# A helical minibinder against a Rokubacteria helix-hairpin-helix protein

The surface covered in this study is a compact patch of helices and adjoining loops, with charged and polar side chains surrounding a little exposed hydrocarbon. It belongs to a helix-hairpin-helix DNA-binding motif class 1 domain-containing protein from unclassified Candidatus Rokubacteria, and the sequence shown may be just one domain.

Target: MIAVLLTPFPALGAQHSGSHEASASVPAVNINTADVKELMTLSGVGRKVAEKIVEYRQTHGPFKKPEELRKIDGIGAALWERNRDRIVIK

Starting binder, 91 residues: SAVGEFERTLKRLLRQLKRALRKVMREARRTGDKAGAEAELDRQVKAMTELMRKNVQAYLKAAEDEKEKEKIRKVAKKAIKQVFKEARKAQ

Backbone model:
Amino acid sequence: MIAVLLTPFPALGAQHSGSHEASASVPAVNINTADVKELMTLSGVGRKVAEKIVEYRQTHGPFKKPEELRKIDGIGAALWERNRDRIVIK
Amino acid sequence: SAVGEFERTLKRLLRQLKRALRKVMREARRTGDKAGAEAELDRQVKAMTELMRKNVQAYLKAAEDEKEKEKIRKVAKKAIKQVFKEARKAQ
Repeated sequence: MIAVLLTPFPALGAQHSGSHEASASVPAVNINTADVKELMTLSGVGRKVAEKIVEYRQTHGPFKKPEELRKIDGIGAALWERNRDRIVIK
Repeated sequence: SAVGEFERTLKRLLRQLKRALRKVMREARRTGDKAGAEAELDRQVKAMTELMRKNVQAYLKAAEDEKEKEKIRKVAKKAIKQVFKEARKAQ
């Protein structure tokens, strides 16, 4: 029986896991991968706006810049500014 | 045509989604597990939108000109809106 090396991967990495780096106060939202429910955690983003975000990226390809959210019907300057610190694209 | 074939593909996927969502809701009524049904509904919708995204990307990449791409985008937009409509109806 050939023994498989148990941790060439730092499963050890669990000891220095992301829990020590948690952004507990302002959770980031990846607008290229987030589902409708995650998108709705953005301030002022309801179900219809969240669905439009998904529609846009599905038909035009992934967002290349977070500012492209302003192309979405229902996302004006004020809504964008309230959420910009939470929005990531990867 | 390629756009016609694309539209027929998306309609077939929508029928598959509708059947899957009805099954989820039948199970929810049987068990009373509302939270589990909501989670499974979300998983089905997410999987379908991802599958549709891959199809849209393939047809857009193969499109010959911007006019054909515009037609593909319009068909895709309609289909994605229907996915969300079906999800709301199931809830």

On the target, the helices contribute Val36, Lys37, Glu51, Val54, Glu55, Gln58, Thr59 and His60, and the loops add Thr33, Asp35 and Gly61. Every structure and effect described here is computed, and none is measured. Each design mutates the best binder so far, called the reference. The first reference is the starting binder, which cannot be placed reliably on the target.

## 1. R53E + Y59R

Versus the reference, the R53E + Y59R variant is predicted to be the stronger binder. The complex is now well defined, with Glu53 in binder helix 2 forming a salt bridge to target Arg57 and resting against Gln58. The former arginine may have been repelled by Arg57. Binder Arg59 makes no consistent contact, though an indirect contribution is possible. Both mutations enter the reference.

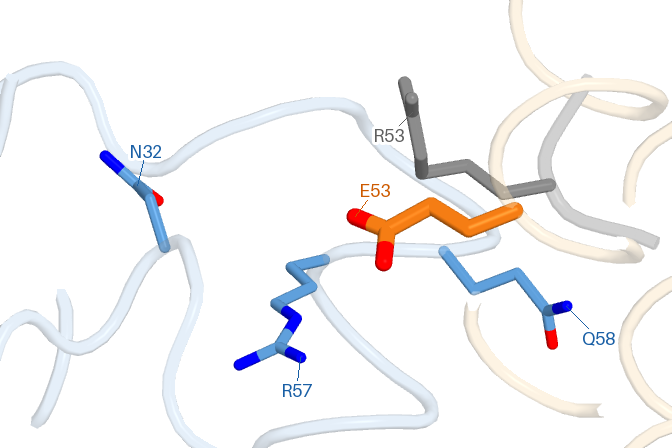
R53E near target Asn32, Arg57 and Gln58, with the old side chain gray, the new one orange and target residues blue. Throughout, dashed lines are the polar contacts of just the one model drawn; the discussion ignores those that don't recur across predictions.

## 2. K77E + R88Y

The K77E + R88Y variant loses much of its predicted affinity and has no dependable placement. In the reference, Lys77 and Arg88 of binder helix 3 form salt bridges with target Glu55 and Glu51, respectively. Both pairings are removed, and Glu77 would set one negative charge against another, a likely source of repulsion.

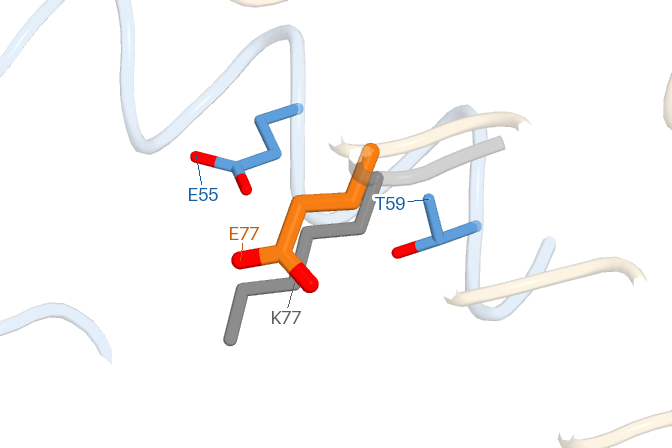
K77E beside target Glu55 and Thr59.

## 3. R59Y + F84Q

With R59Y + F84Q in place, the binder is expected to bind less well, and its position becomes uncertain. Phe84 in binder helix 3 had covered target Val36, Glu51 and Val54, and glutamine offers less nonpolar surface. Binder position 59, which lacked a lasting contact, returns to its starting tyrosine. Either change could be responsible.

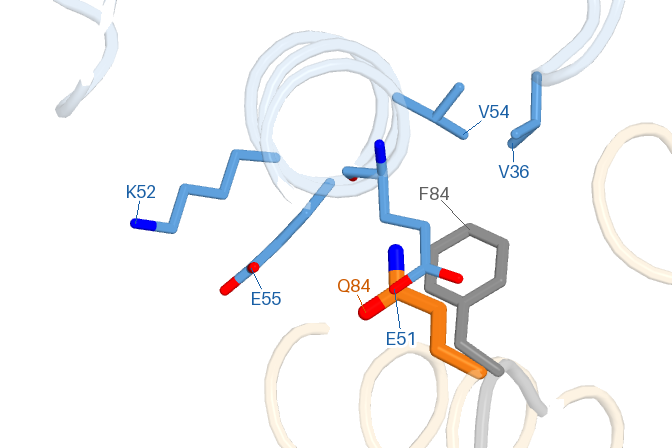
F84Q, overlaid on the reference pose, near target Val36, Glu51 and Val54.

## 4. R73N + K77Y

R73N + K77Y sharply worsens predicted binding, leaving the docking unresolved. Arg73 in binder helix 3 had lain against target Thr59 and hydrogen-bonded to its backbone, a reach that asparagine probably lacks. Tyrosine at binder position 77 also gives up the charge pairing with target Glu55.

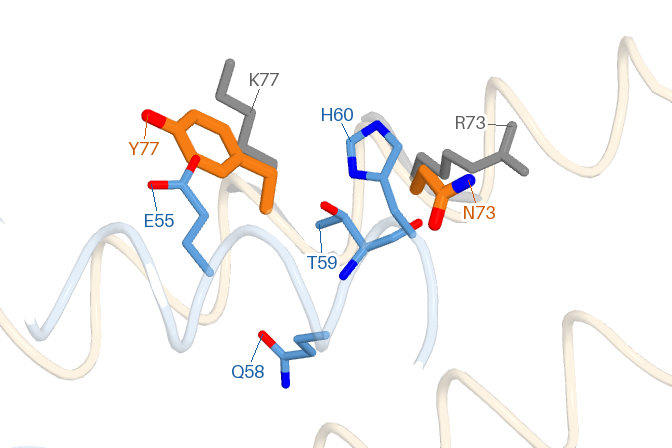
R73N + K77Y, overlaid on the reference pose, near target Glu55, Thr59 and His60.

## 5. E53Q + R73Y

Predicted binding by the E53Q + R73Y variant trails far behind the reference, with no trustworthy arrangement of the complex. Binder Gln53 keeps the shape of glutamate but lacks the charge that paired with target Arg57. Tyr73 puts a rigid ring where a flexible arginine met target Thr59. Their costs cannot be separated.

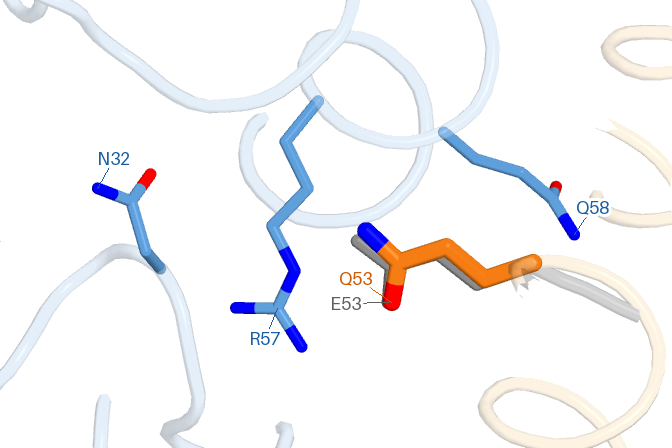
E53Q, overlaid on the reference pose, near target Arg57 and Gln58.

## 6. D42N + R73N

The D42N + R73N variant is modelled as a much poorer binder, without a settled position. Asp42 in binder helix 2 had contacted target Lys37 and formed a salt bridge that neutral asparagine cannot retain. With Arg73 also replaced, interactions at widely separated parts of the site are affected together.

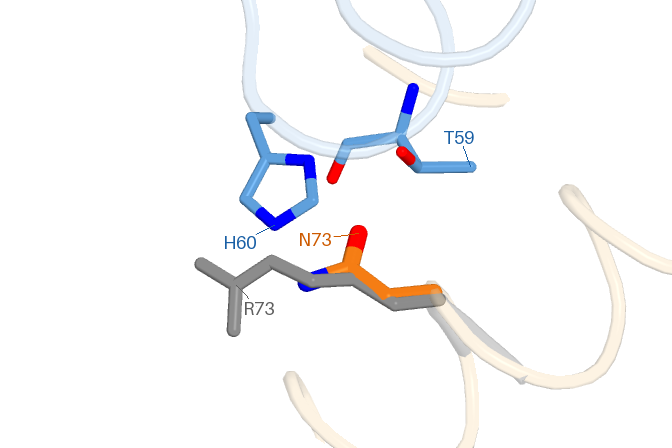
R73N, overlaid on the reference pose, near target Thr59 and His60.

## 7. Q57T + K81R

Compared with the reference, Q57T + K81R is predicted to bind about equally well. Shortening binder Gln57 to threonine removes a hydrogen bond to the backbone of target Gln58. In helix 3, Arg81 keeps the lysine's contact with target Glu55 and adds a salt bridge, while Arg73 gains contact with target His60. Gains and losses may cancel, and the reference stays unchanged.

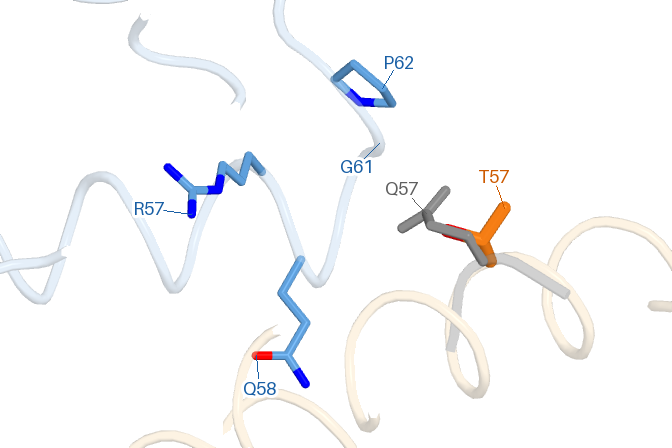
Q57T near target Arg57, Gln58 and Gly61.

## 8. E38Y + E53L

The E38Y + E53L variant suffers a large drop in computed affinity and cannot be positioned with confidence. Binder Glu38 had only grazed target Lys37, whereas Glu53 paired with target Arg57. Removing both acids from helix 2 may leave these basic residues facing bulky, uncharged groups that suit them poorly.

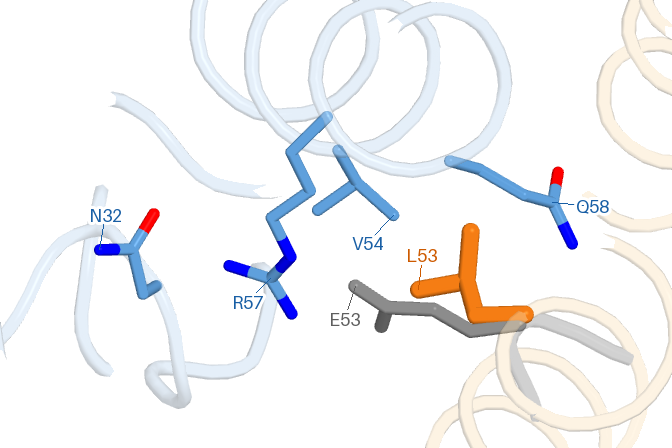
E53L, overlaid on the reference pose, near target Val54, Arg57 and Gln58.

## 9. D42E + R73N

Carrying D42E + R73N, the binder is expected to bind far more weakly, and no clear docking emerges. Glu42 preserves the charge that paired with target Lys37, although on a longer side chain. Keeping that charge does not rescue the R73N mutation seen in design 6, which casts suspicion on the loss of binder Arg73 without isolating it.

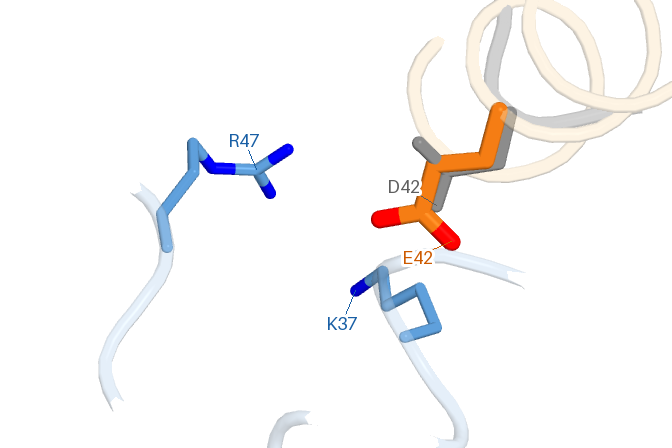
D42E, overlaid on the reference pose, near target Lys37 and Arg47.

## 10. M52L + E53L

Under M52L + E53L, predicted binding deteriorates steeply and the placement is again unreliable. Binder Met52 had only marginal contact with target Gln58, and leucine is a conservative replacement. Leu53, shared with design 8, is the likelier problem, since it brings a branched hydrocarbon next to polar target Arg57 and Gln58.

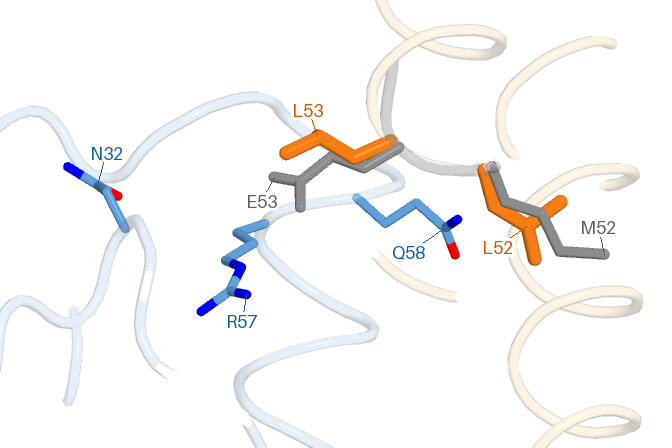
M52L + E53L, overlaid on the reference pose, near target Asn32, Arg57 and Gln58.

## 11. A76H + F84N

Computed binding by the A76H + F84N variant falls well short of the reference, with no firm orientation. Ala76 in binder helix 3 sat just within reach of target Gln58 and Thr59, where histidine may crowd the interface. Asn84 is probably too short to cover target Val36, Glu51 and Val54 as the phenyl ring did.

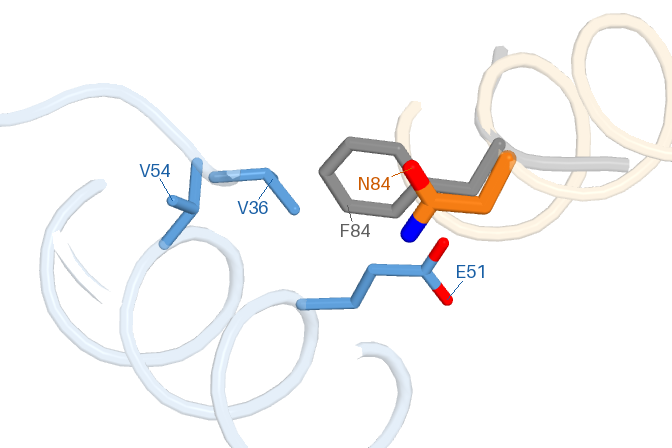
F84N, overlaid on the reference pose, near target Val36, Glu51 and Val54.

## 12. E53G + V56T

The E53G + V56T variant is modelled as a far better binder than the reference. Yet binder Gly53 gives up the salt bridge to target Arg57 and only brushes Gln58. Thr56 skims target Gln58 and Thr59, where valine had rested against Gln58.

The gains appear elsewhere. Binder Lys46 hydrogen-bonds to the backbone of target Thr33, and Thr49 settles against target Val54. Binder Arg73 trades its interactions with target Thr59 for contact with His60, while Lys77 loses its salt bridge to Glu55 but still touches it.

Removing the side chain at position 53 may let helix 2 seat differently, something glutamine and leucine would not allow, although Thr56 could share the credit. Both mutations are carried into the new reference.

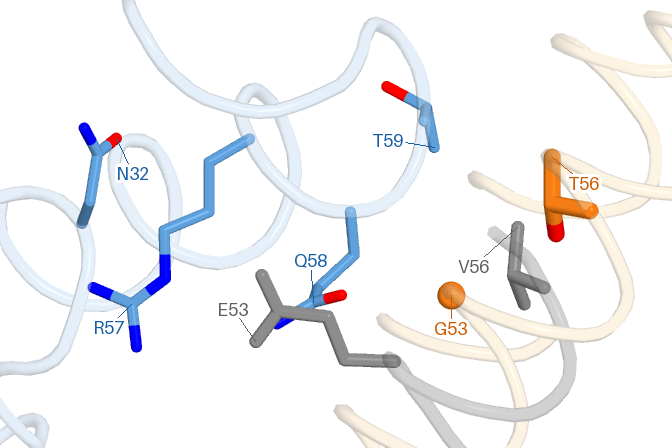
E53G + V56T near target Arg57, Gln58 and Thr59.

## 13. Q57Y + F84D

Against this reference, Q57Y + F84D is predicted to bind much more weakly, and the complex loses definition. Tyrosine replaces the binder amide that hydrogen-bonded to the backbone of target Gln58. Asp84 exchanges the ring over target Val36 and Val54 for a short, charged group, which target Glu51 probably repels.

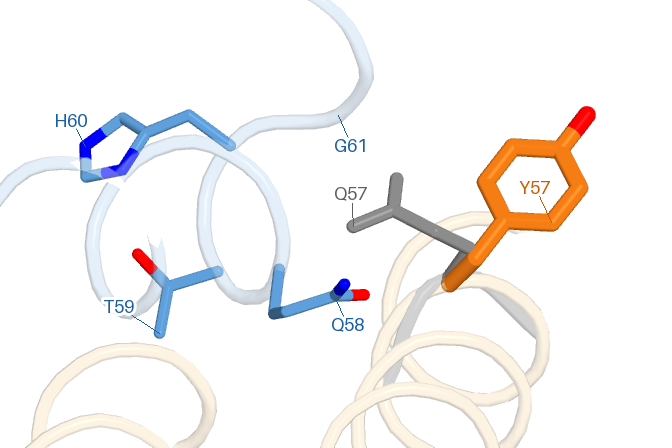
Q57Y, overlaid on the reference pose, near target Gln58, Thr59 and His60.

## 14. E50D + F84Q

The E50D + F84Q variant roughly keeps its predicted affinity. Binder Asp50 hydrogen-bonds to target Gln58, which glutamate had scarcely reached. Gln84 leaves the target valines but lies against Glu51 and hydrogen-bonds to its backbone. Binder Thr49 shifts from target Val54 to Gln58, and Arg88 gains contact with target Arg47.

The new polar interactions may offset the missing ring. Design 3 also carried F84Q, but with a different partner and reference. Neither mutation is retained.

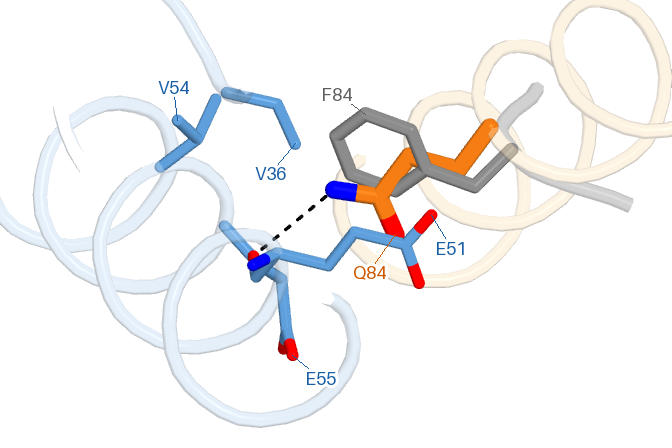
F84Q near target Val36, Glu51 and Val54.

## 15. L60Q + R73Y

With L60Q + R73Y, the binder is expected to bind far less well, and its location is in doubt. Binder Leu60 had lain at the fringe of target Thr59, so glutamine disturbs little direct contact, though it could affect the helical bundle. Tyr73 may be unable to follow the flexible arginine's path along target His60.

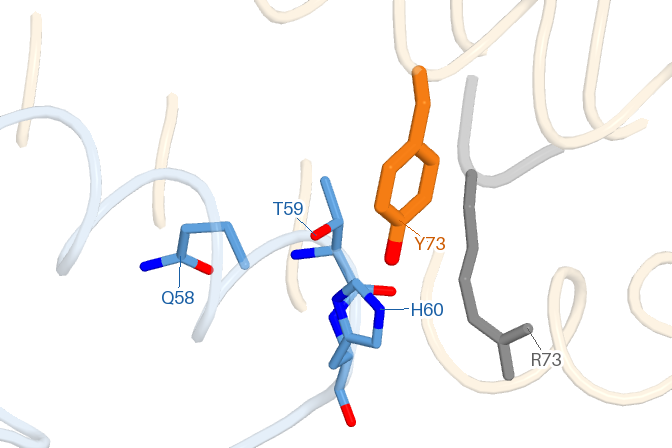
R73Y, overlaid on the reference pose, near target Thr59 and His60.

## 16. K77F + K81F

K77F + K81F weakens predicted binding relative to the reference. Both rings keep the binder lysines' contact with target Glu55. Phe77 also reaches target Thr59, and binder Phe84 now touches Glu55. The added contact brings no benefit, perhaps because an acid is better accommodated by nearby positive charges than by nonpolar rings.

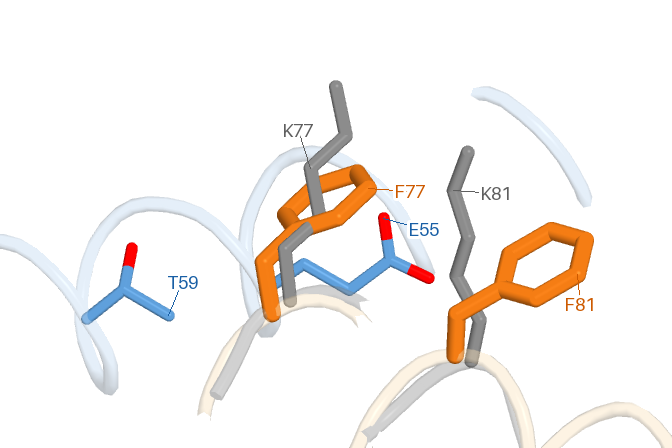
K77F + K81F beside target Glu55 and Thr59.

## 17. K46R + R88L

Predicted binding by the K46R + R88L variant resembles that of the reference. Binder Arg46 preserves the hydrogen bond to the backbone of target Thr33 and exchanges contact with Asp35 for a salt bridge to the target's Glu38. Leu88 forfeits the salt bridge to target Glu51 and finds no steady partner. Either that bridge matters little or the new one compensates. The reference stands.

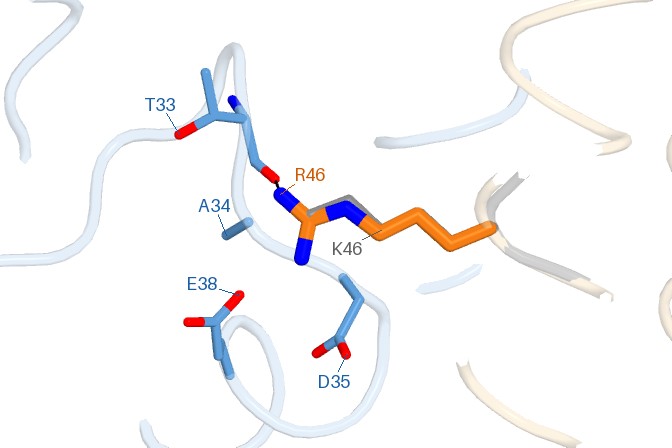
K46R near target Thr33, Asp35 and Glu38.

## 18. T49F + R88N

The T49F + R88N variant is computed to be a poorer binder than the reference. Binder Phe49 keeps the threonine's contact with target Val54, extends to Gln58 and hydrogen-bonds to it through its own backbone. Asn88 replaces the salt bridge to target Glu51 with a hydrogen bond to Arg47.

Binder Arg73 regains its contact and backbone hydrogen bond with target Thr59, while Lys81 leaves Glu55. The larger ring may shift the helices unfavorably, but the contacts do not clearly explain the decline.

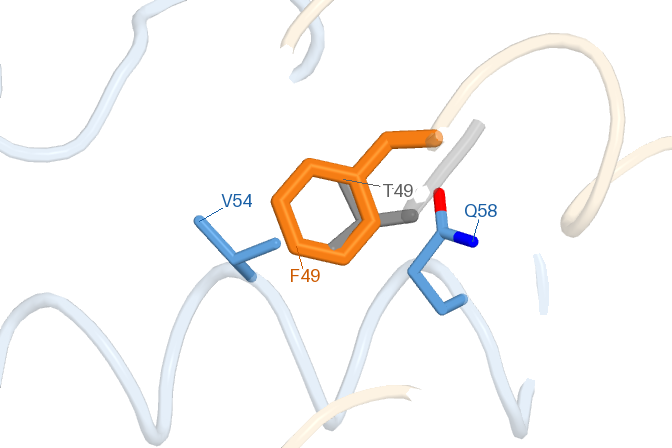
T49F beside target Val54 and Gln58.

## 19. E50L + R73D

Versus the reference, E50L + R73D is predicted to be much the weaker binder. Binder Leu50 remains as marginal to target Gln58 as glutamate was. Asp73 only grazes target Thr59 and His60, where arginine had rested against His60. Binder Gln57 gains a hydrogen bond to the backbone of target Thr59, and Asp42 loses its close packing with target Lys37. Shortening residue 73 and reversing its charge is the likelier cause, though it is not isolated.

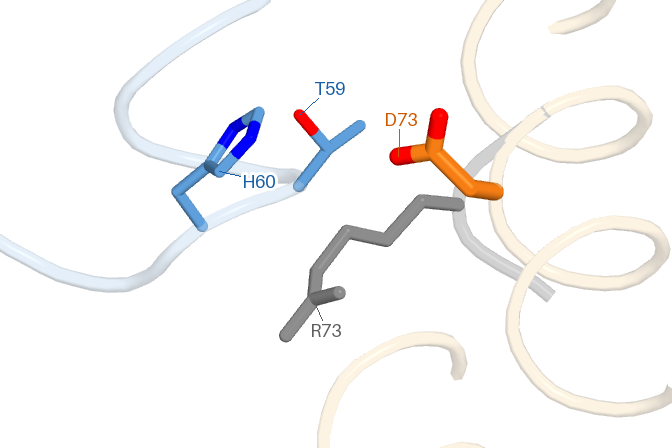
R73D near target Thr59 and His60.

## The resulting binder

The best design overall is design 12, which differs from the start by R53G + V56T + Y59R. It has a well-defined modelled interface and far better predicted binding than the starting binder.

Final binder: SAVGEFERTLKRLLRQLKRALRKVMREARRTGDKAGAEAELDRQVKAMTELMGKNTQARLKAAEDEKEKEKIRKVAKKAIKQVFKEARKAQ

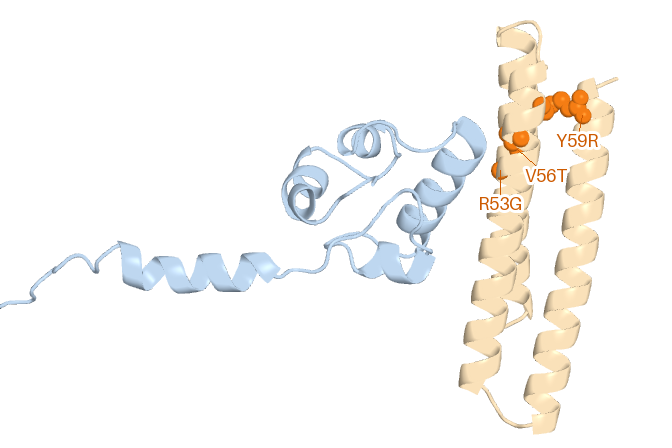
The final complex, with the target pale blue, the binder pale orange and side chains that differ from the start as orange spheres.

## What the predictions favor

Along binder helix 2, the predictions favor acids at positions 38 and 42, both paired with target Lys37 in the final complex. Lysine or arginine at 46 reaches the backbone of target Thr33, a compact Thr49 meets Val54, and Gln57 hydrogen-bonds to the backbone of Gln58. Glycine at 53 together with threonine at 56 outperforms the arrangement with a salt bridge to target Arg57.

Along binder helix 3, the preferred side chains are arginine at 73 against target His60 and long, basic residues at 77 and 81 beside Glu55. Ile80 rests on target Glu55 and Gln58, and Phe84 covers Val36, Glu51 and Val54. Glutamine at 84 is tolerated alongside Asp50, and the salt bridge from Arg88 to target Glu51 appears dispensable alongside Arg46.

The predictions disfavor replacing binder Arg73, placing acids or aromatic rings against target Glu55, and using leucine at binder position 53 or short polar residues at 84. Because every design pairs mutations, these preferences are inferences. Across them, suitable charge and room for the helices to seat appear to matter more than added contact.